The target was a DUF4844 domain-containing protein from Flavobacterium.

Target sequence: MSKKEDLIIKLLELKSGCKFERNESLFYSGISDNALKMHLNKLLNNSIDDFIFKIKNGADKIEFQKLIEKGVNQFNSFNLDTEERERICLYYEEIMDIIKLESSDGILNKWMYGFDF

Starting antibody Fv, numbered sequentially along each chain: VH: EVQLQESGPSLVKPSQTLSLTCSVTGDSITKLFWSWIRKFPGNKLEYMGYIMGKGETYYHPSLKSRISITRDTSKNQHYLQLSSVTTEDTATYYCANLQGGYWGEGTLVTVSA VL: DIVLTQSPATLSVTPGDSVSLSCRASQSVGKELHWYQQKSHESPRLLIKYASTLLSGIPSRFSGSGSGTDFTLSINSVETEDFGMYFCQQLGSLPHTFGGGTKLEIK

A model of the two together, with the target as the first chain:
């Protein structure tokens, strides 16, 4: 009960935060196009909502990994460069830390460069 | 403020394993992508691979059977191992974060009988 | 693998000259082409990201241009500290690859 609630609180904090902003500790420039930034925030927030739903309904490792795959694939149509793709991977690693998921089973690497590892 | 420093033996015999350490200060290695690159005599640079914040790795296909990149998050270090070395592995080895443009000082490793 | 071909291999100039260094990719890298300077016994120094974005602390005499397969690093009025090797690098595809370099040397 309180364990699930703690995970959901941390995901809601990530959802409410300003994402895709400049972050010097990650060497990330941020997105200057406000329309694009808002759209990518919405996509990431939809993904966070999917994780919250699965936590509430009980999910295993495989189900969470499928949510990562579904989540990153939302970004495929935007022709993002490596800096944005790395940043997106780091957001999903942050989600993995929150939900205690040890590995994406190579999904993040495959998505970032389109290679099977 | 991120700083990287390579360390390890400067001389390795053929058929042995080359082992190097990258010590990172100024930020946590769990937050970024960390790469190994080597520079051969004649100024040719070769990308060797990376380790991602939660430990997923990529290896250059030509090295895949011989390379291992690992980490110790408690020491804020990551490691390169290259097995079965030959004299053709003689190079200056760098650890780096490529997005930030931060490179270590580099360490020359000579493979010689 | 994406091959990056730099030309010329060596460029001999007098301080004060303006120069252009070429990098050609074997297939499009969009704007994901980066430029490094490396002096003897030093680590590579990132000058320009994404074809044209000058890093903080890099002198304004450096500039970059290009997209797709053809890229140029320009140095207006070369200074004595600019002599050394210049490498291009692509980050958009794995394995990441580097050009063979252009040596900028004093005439």
């Amino acid at each position: 009960m309180s364990k699930k609630e703690d995970l959901i609180i941390k995901l809601l904090e990530l959802k409410s935060g300003c994402k895709f902003e400049r972050n010097e500790s990650l060497f990330y420039s941020g997105i200057s196009d406000n329309a694009l930034k808002m759209h990518l925030n919405k996509l990431l927030n939809n993904s966070i909502d999917d994780f919250i739903f699965k936590i509430k309904n009980g999910a295993d490792k495989i189900e969470f990994q499928k949510l990562i795959e579904k989540g990153v694939n939302q970004f495929n149509s935007f022709n993002l460069d490596t800096e944005e793709r790395e940043r997106i991977c780091l957001y999903y690693e942050e989600i993995m830390d929150i939900i205690k998921l040890e590995s994406s089973d190579g999904i993040l690497n495959k998505w970032m460069y389109g290679f099977d590892f | 403020e991120v700083q990287l420093q390579e360390s390890g033996p400067s001389l390795v015999k053929p058929s042995q394993t080359l082992s190097l350490t990258c010590s990172v200060t100024g930020d946590s290695i769990t937050k970024l992508f960390w790469s190994w690159i080597r520079k051969f005599p004649g100024n040719k640079l070769e990308y060797m691979g990376y380790i991602m914040g939660k430990g997923e790795t990529y290896y250059h296909p030509s090295l895949k059977s011989r390379i291992s990149i690992t980490r110790d998050t408690s020491k804020n270090q990551h490691y390169l191992q290259l097995s079965s070395v030959t004299t053709e592995d003689t190079a200056t080895y760098y650890c780096a974060n490529l997005q930030g443009g931060y490179w270590g000082e580099g360490t020359l490793v000579t493979v010689s009988a | 693998d994406i091959v990056l071909t730099q030309s010329p291999a060596t460029l001999s100039v007098t301080p004060g000259d303006s120069v252009s260094l070429s990098c050609r990719a074997s297939q499009s890298v969009g704007k994901e082409l980066h430029w490094y300077q490396q002096k003897s016994h030093e680590s590579p120094r990132l000058l320009i990201k994404y074809a044209s974005t000058l890093l903080s602390g890099i002198p304004s005499r450096f500039s970059g241009s290009g997209s797709g397969t053809d890229f140029t690093l320009s140095i207006n009025s070369v200074e004595t500290e600019d002599f050394g090797m210049y490498f291009c690098q692509q980050l958009g595809s794995l394995p990441h690859t580097f050009g063979g370099g252009t040596k900028l040397e004093i005439k």

All structures and binding outcomes described here were computed rather than measured.

## Design 1: CDR-H1 and the light chain

When heavy-chain D27->W + light-chain K49->E + light-chain Y50->N was modeled, the complex was greatly destabilized relative to the start. Tryptophan lay against target S25 and F27, but neither new light-chain residue held a contact. Losing the interactions of Y50 with target D81 and E83, and placing glutamate near these acids, may have outweighed that gain.

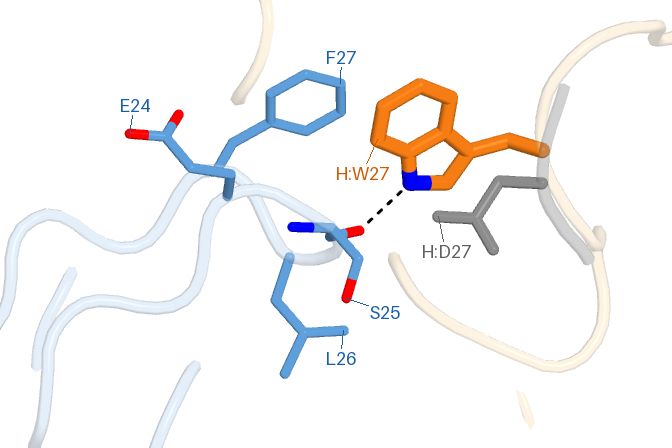
Heavy-chain D27->W, with the old side chain gray, the new one orange, and target S25, L26 and F27 blue. The close-ups each come from a single predicted structure, whose polar contacts are dashed; the text follows the consensus of the predictions, so the two can differ.

## Design 2: CDR-H2 and CDR-H3

Heavy-chain Y50->F + G100->N + Y102->V was expected to weaken the complex greatly, and was discarded. Phenylalanine lacked the hydroxyl with which Y50 could hydrogen-bond to target N109, while G100 and Y102 had bordered target F27. No reliable binding geometry emerged, leaving the cause unresolved.

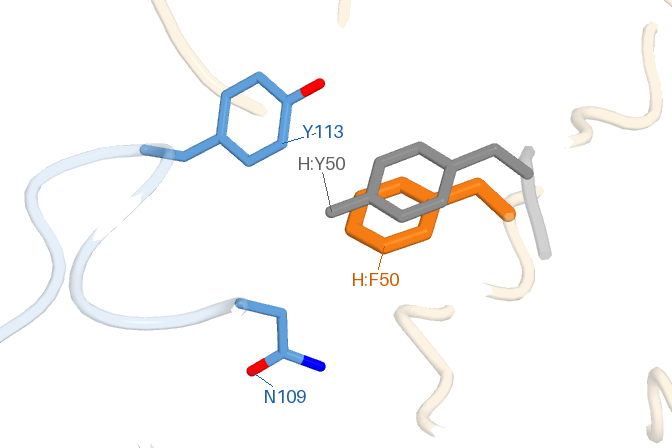
Heavy-chain Y50->F beside target N109 and Y113.

## Design 3: Heavy-chain position 32

Heavy-chain L32->Q made the binder stick more tightly in the prediction, and was carried forward. Like leucine, this CDR-H1 glutamine rested against target L26 and F27, but its amide also hydrogen-bonded to the target S25 backbone, a plausible source of the gain. Elsewhere, light-chain K49 formed a salt bridge with target E83.

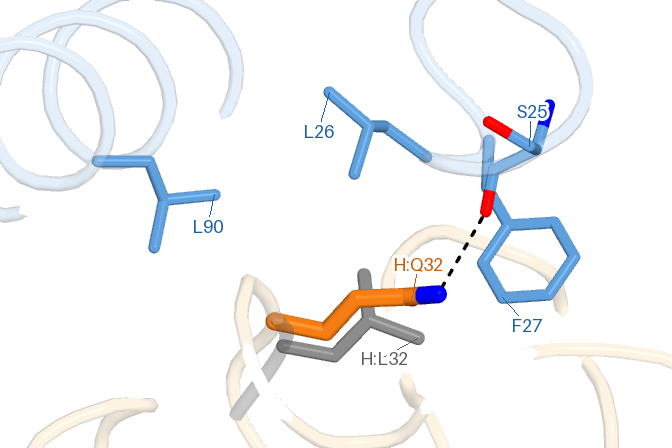
Heavy-chain L32->Q beside target S25, L26 and F27.

## Design 4: Heavy-chain position 101

Carrying heavy-chain G101->Y, the binder was predicted to bind more readily, and became the best design so far. Glycine had made no lasting contact from CDR-H3, whereas tyrosine met target F27. This aromatic pairing apparently more than compensated for heavy-chain V2 and Q32 leaving that ring.

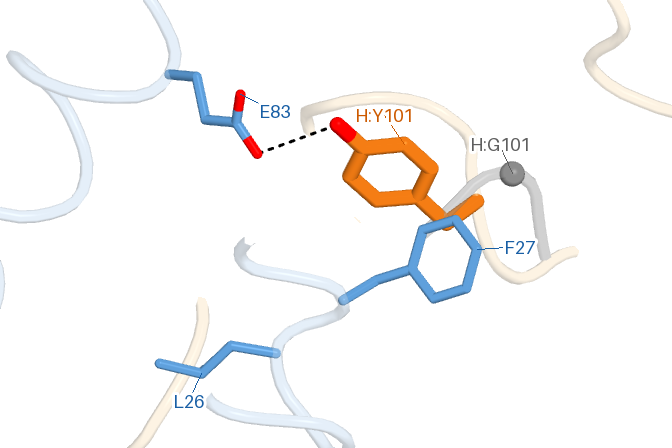
Heavy-chain G101->Y near target L26, F27 and E83.

## Design 5: Heavy-chain position 53

Predicted binding deteriorated after heavy-chain G53->S, so glycine stayed. Serine preserved the backbone hydrogen bond to target E93 and added a side-chain bond, so the contacts did not explain the loss. CDR-H2 may have needed the conformational freedom of glycine.

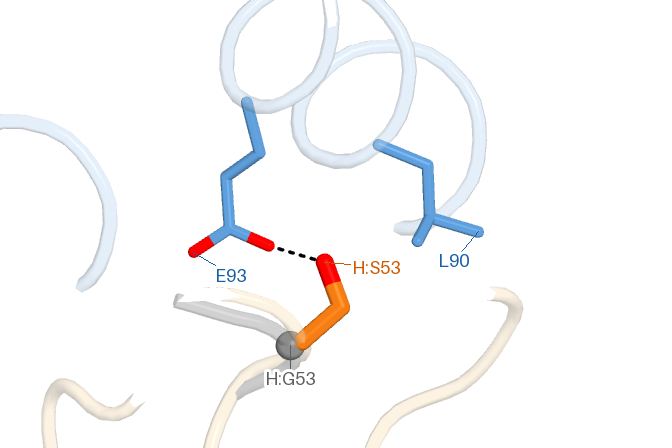
Heavy-chain G53->S beside target L90 and E93.

## Design 6: CDR-H3 and CDR-L3

With heavy-chain Q99->R + heavy-chain Y102->L + light-chain S93->T, computed binding came out stronger than for the best design so far, and all three swaps were kept. Glutamine had hydrogen-bonded to target E86; the longer, positive arginine formed salt bridges with target E83 and E86 and reached the backbone of target L26 and F27. Heavy-chain position 102 shifted from target S25 to nonpolar contact with F27, while light-chain position 93 remained off the interface. No swap could be credited individually.

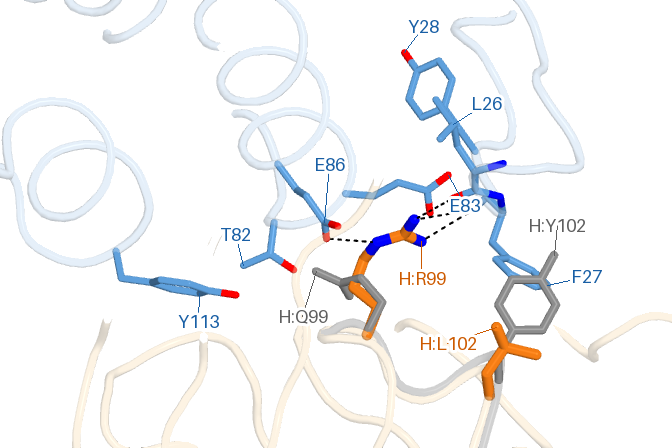
Heavy-chain Q99->R + Y102->L near target L26, F27, E83 and E86.

## Design 7: Three charged positions

When heavy-chain E56->S + heavy-chain R99->I + light-chain K49->S was modeled, the complex was severely destabilized, and the swaps were dropped. Heavy-chain S56 gave up the hydrogen bonds to the target loop from S103 to G106 and only grazed target N109. Isoleucine touched target T82 and E83 without the salt bridges of arginine, and light-chain S49 lost target S29 and E83. The combined loss of polar interactions was probably responsible.

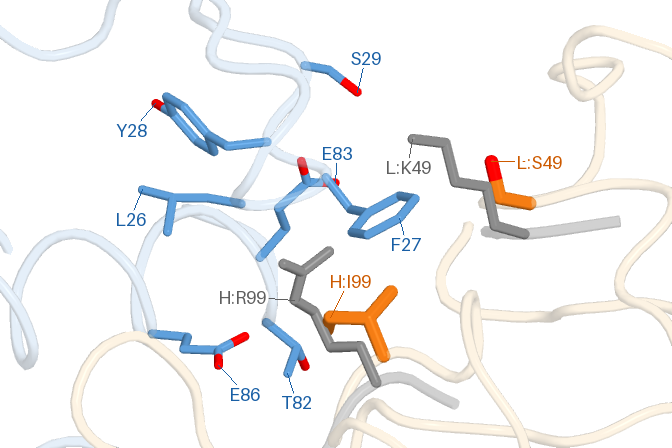
Heavy-chain R99->I + light-chain K49->S near target S29, T82, E83 and E86.

## Design 8: Isoleucine at position 101

Heavy-chain Y101->I was expected to leave the complex essentially unchanged, and tyrosine was retained. Isoleucine also leaned on target F27, suggesting that nonpolar bulk mattered more here than aromaticity.

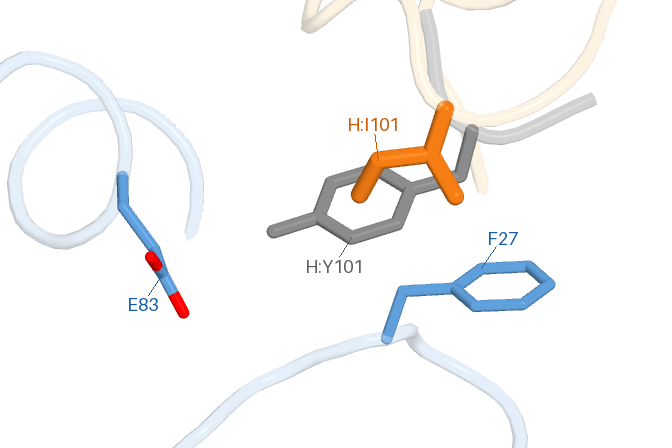
Heavy-chain Y101->I beside target F27 and E83.

## Design 9: Methionine at position 99

Heavy-chain R99->M made the modeled binder stick less tightly, and was rejected. Methionine lay against target T82 and E83 but replaced neither the salt bridges nor the backbone hydrogen bonds of arginine. Light-chain E32 and Y50 also lost interactions with target T82, so the long side chain may have disturbed its neighbors.

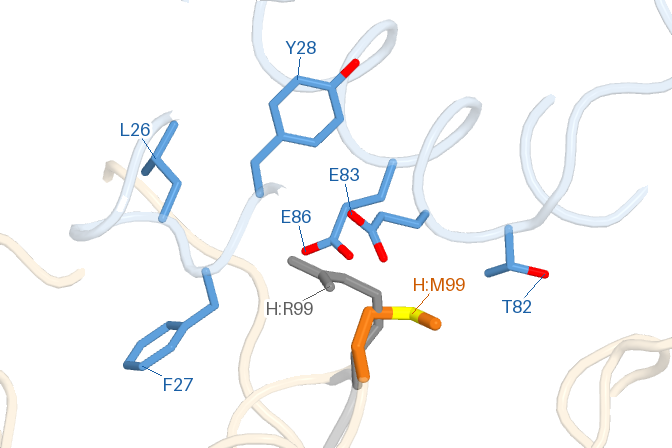
Heavy-chain R99->M near target T82, E83 and E86.

## Design 10: Heavy-chain position 33

Predicted binding remained comparable after heavy-chain F33->Y, which was not adopted. Either CDR-H1 ring nestled among target E86, C89, L90, E93 and M112. Tyrosine added a hydrogen bond to target E93, perhaps offset by the bond that heavy-chain E56 lost to the target S104 backbone.

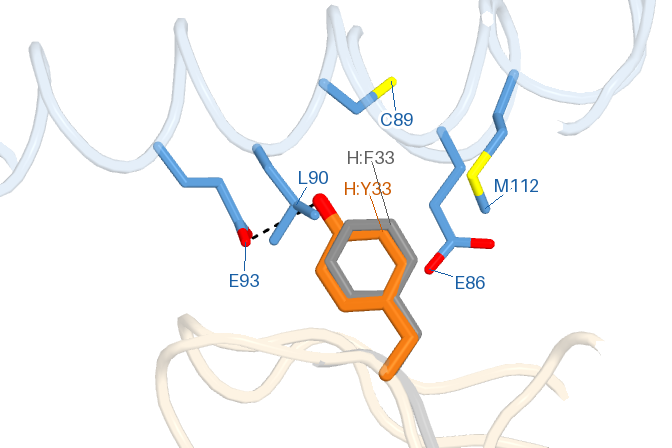
Heavy-chain F33->Y among target E86, C89, L90, E93 and M112.

## Design 11: Heavy-chain position 98

With heavy-chain L98->F, computed binding came out about equal to the best design so far, and leucine stayed. The larger CDR-H3 residue kept target E86 and Y113 and reached M112. However, heavy-chain Y50 withdrew from target M112 and Y113, suggesting that packing was merely redistributed.

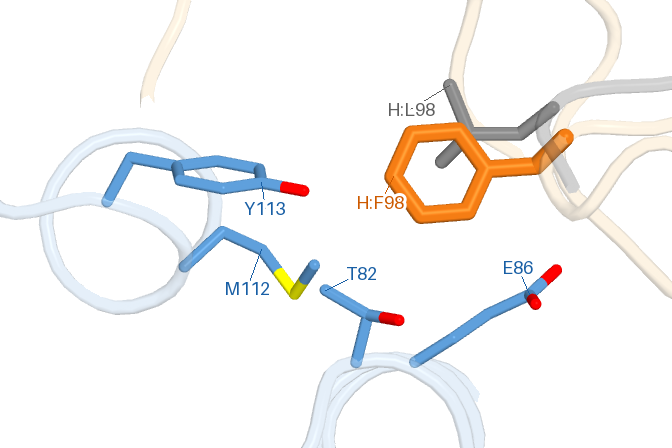
Heavy-chain L98->F beside target E86, M112 and Y113.

## Design 12: Heavy-chain position 97

When heavy-chain N97->Y was modeled, the complex was strongly destabilized, and asparagine was kept. Asparagine had only brushed target F27, whereas tyrosine pressed against it and hydrogen-bonded to the target S25 backbone. Yet heavy-chain F33 lost target C89 and E93, heavy-chain R99 lost its bond to target L26, and light-chain E32 approached the like-charged target D81. The bulky ring may have shifted the wider interface.

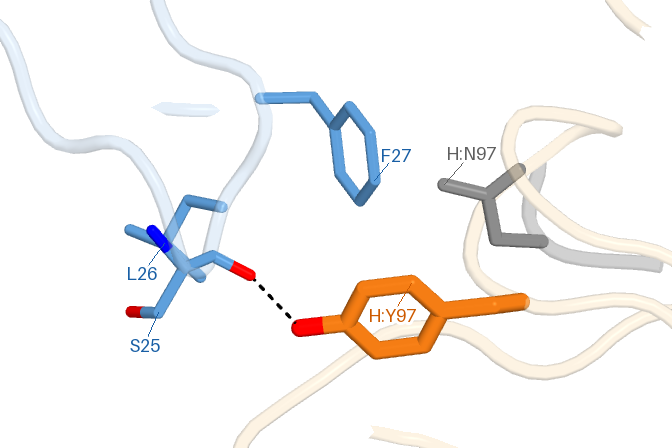
Heavy-chain N97->Y beside target S25, L26 and F27.

## Design 13: Heavy-chain positions 50, 56 and 97

Heavy-chain Y50->V + E56->K + N97->L was expected to weaken the complex greatly, and was set aside. The short valine lost the contacts of tyrosine with target N109, M112 and Y113. Lysine reversed the charge and left the target loop around S104 for D116 and F117. Leucine met target F27, but heavy-chain F33 lost target C89, L90 and E93. Disruption of CDR-H2 was a likely contributor, although no swap was isolated.

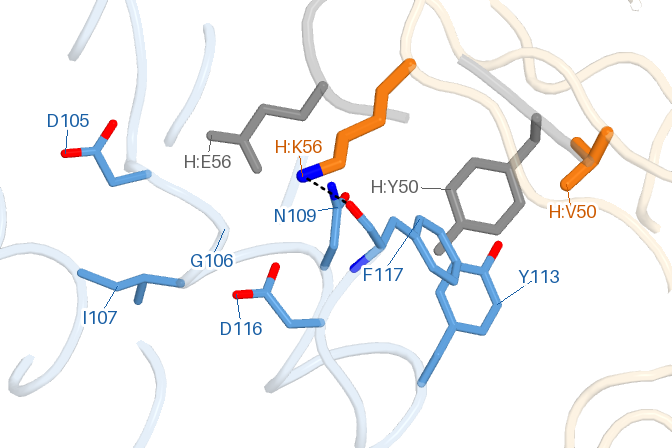
Heavy-chain Y50->V + E56->K near target D105, N109, Y113, D116 and F117.

## Design 14: Threonine at position 99

Carrying heavy-chain R99->T, the binder was predicted to bind much as before, and arginine remained. Threonine touched target E83 without forming salt bridges, so their absence alone could not explain the methionine result. New hydrogen bonds from heavy-chain D27 to target S25 and from the heavy-chain F33 backbone to target E86 may have compensated.

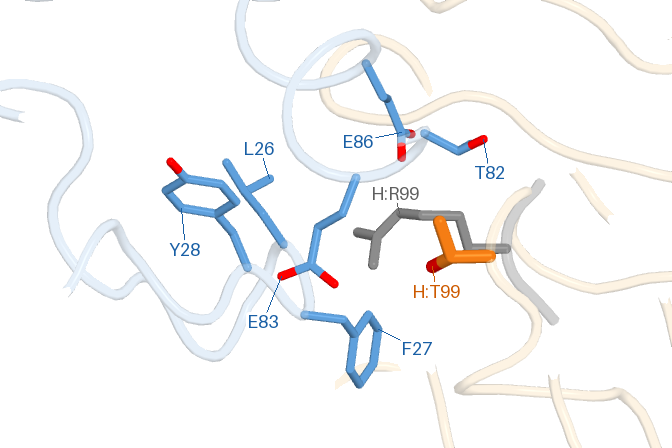
Heavy-chain R99->T near target F27, T82, E83 and E86.

## Design 15: Phenylalanine at position 101

Predicted binding remained comparable after heavy-chain Y101->F, which was not taken forward. The ring still rested on target F27, suggesting, as isoleucine had, that the tyrosine hydroxyl was dispensable.

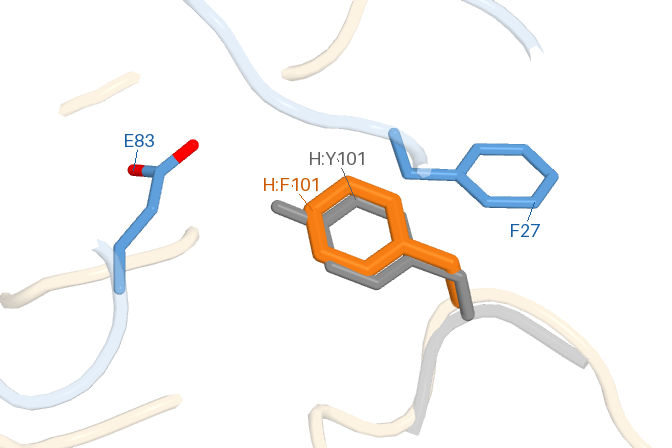
Heavy-chain Y101->F beside target F27 and E83.

## What the predictions favored

Design 6 was the best overall, carrying heavy-chain L32->Q + Q99->R + G101->Y + Y102->L and light-chain S93->T. Its interface was modeled with confidence, and its predicted binding was far better than that of the start.

Final sequence: VH: EVQLQESGPSLVKPSQTLSLTCSVTGDSITKQFWSWIRKFPGNKLEYMGYIMGKGETYYHPSLKSRISITRDTSKNQHYLQLSSVTTEDTATYYCANLRGYLWGEGTLVTVSA VL: DIVLTQSPATLSVTPGDSVSLSCRASQSVGKELHWYQQKSHESPRLLIKYASTLLSGIPSRFSGSGSGTDFTLSINSVETEDFGMYFCQQLGTLPHTFGGGTKLEIK

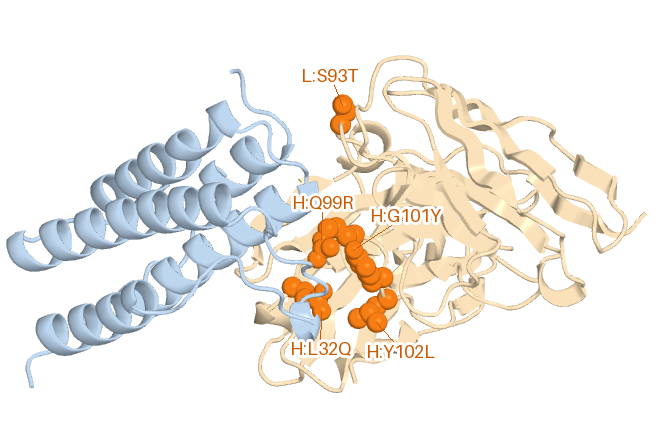
The final complex, with the target pale blue, the binder pale orange, and side chains that differ from the start as orange spheres.

Around target F27, the predictions favored a substantial hydrophobic side chain at heavy-chain position 101, whether tyrosine, phenylalanine or isoleucine, and a glutamine capable of hydrogen bonding at position 32. Against the target helices, the favored designs kept aromatic rings at heavy-chain positions 33 and 50, with leucine or phenylalanine at 98.

They also retained polar partners: heavy-chain E56 for the target loop around S104, heavy-chain K54 for target D97, and light-chain E32, K49 and Y50 for target D81 to E83, although none of these was varied alone. Heavy-chain position 99 accepted arginine or threonine better than methionine.

The predictions disfavored serine in place of heavy-chain G53, tyrosine in place of heavy-chain N97, and combined swaps that stripped polar contacts from CDR-H2 or light-chain positions 49 and 50. An added local contact was not enough to improve predicted binding, and had to be weighed against what the rest of the interface gave up.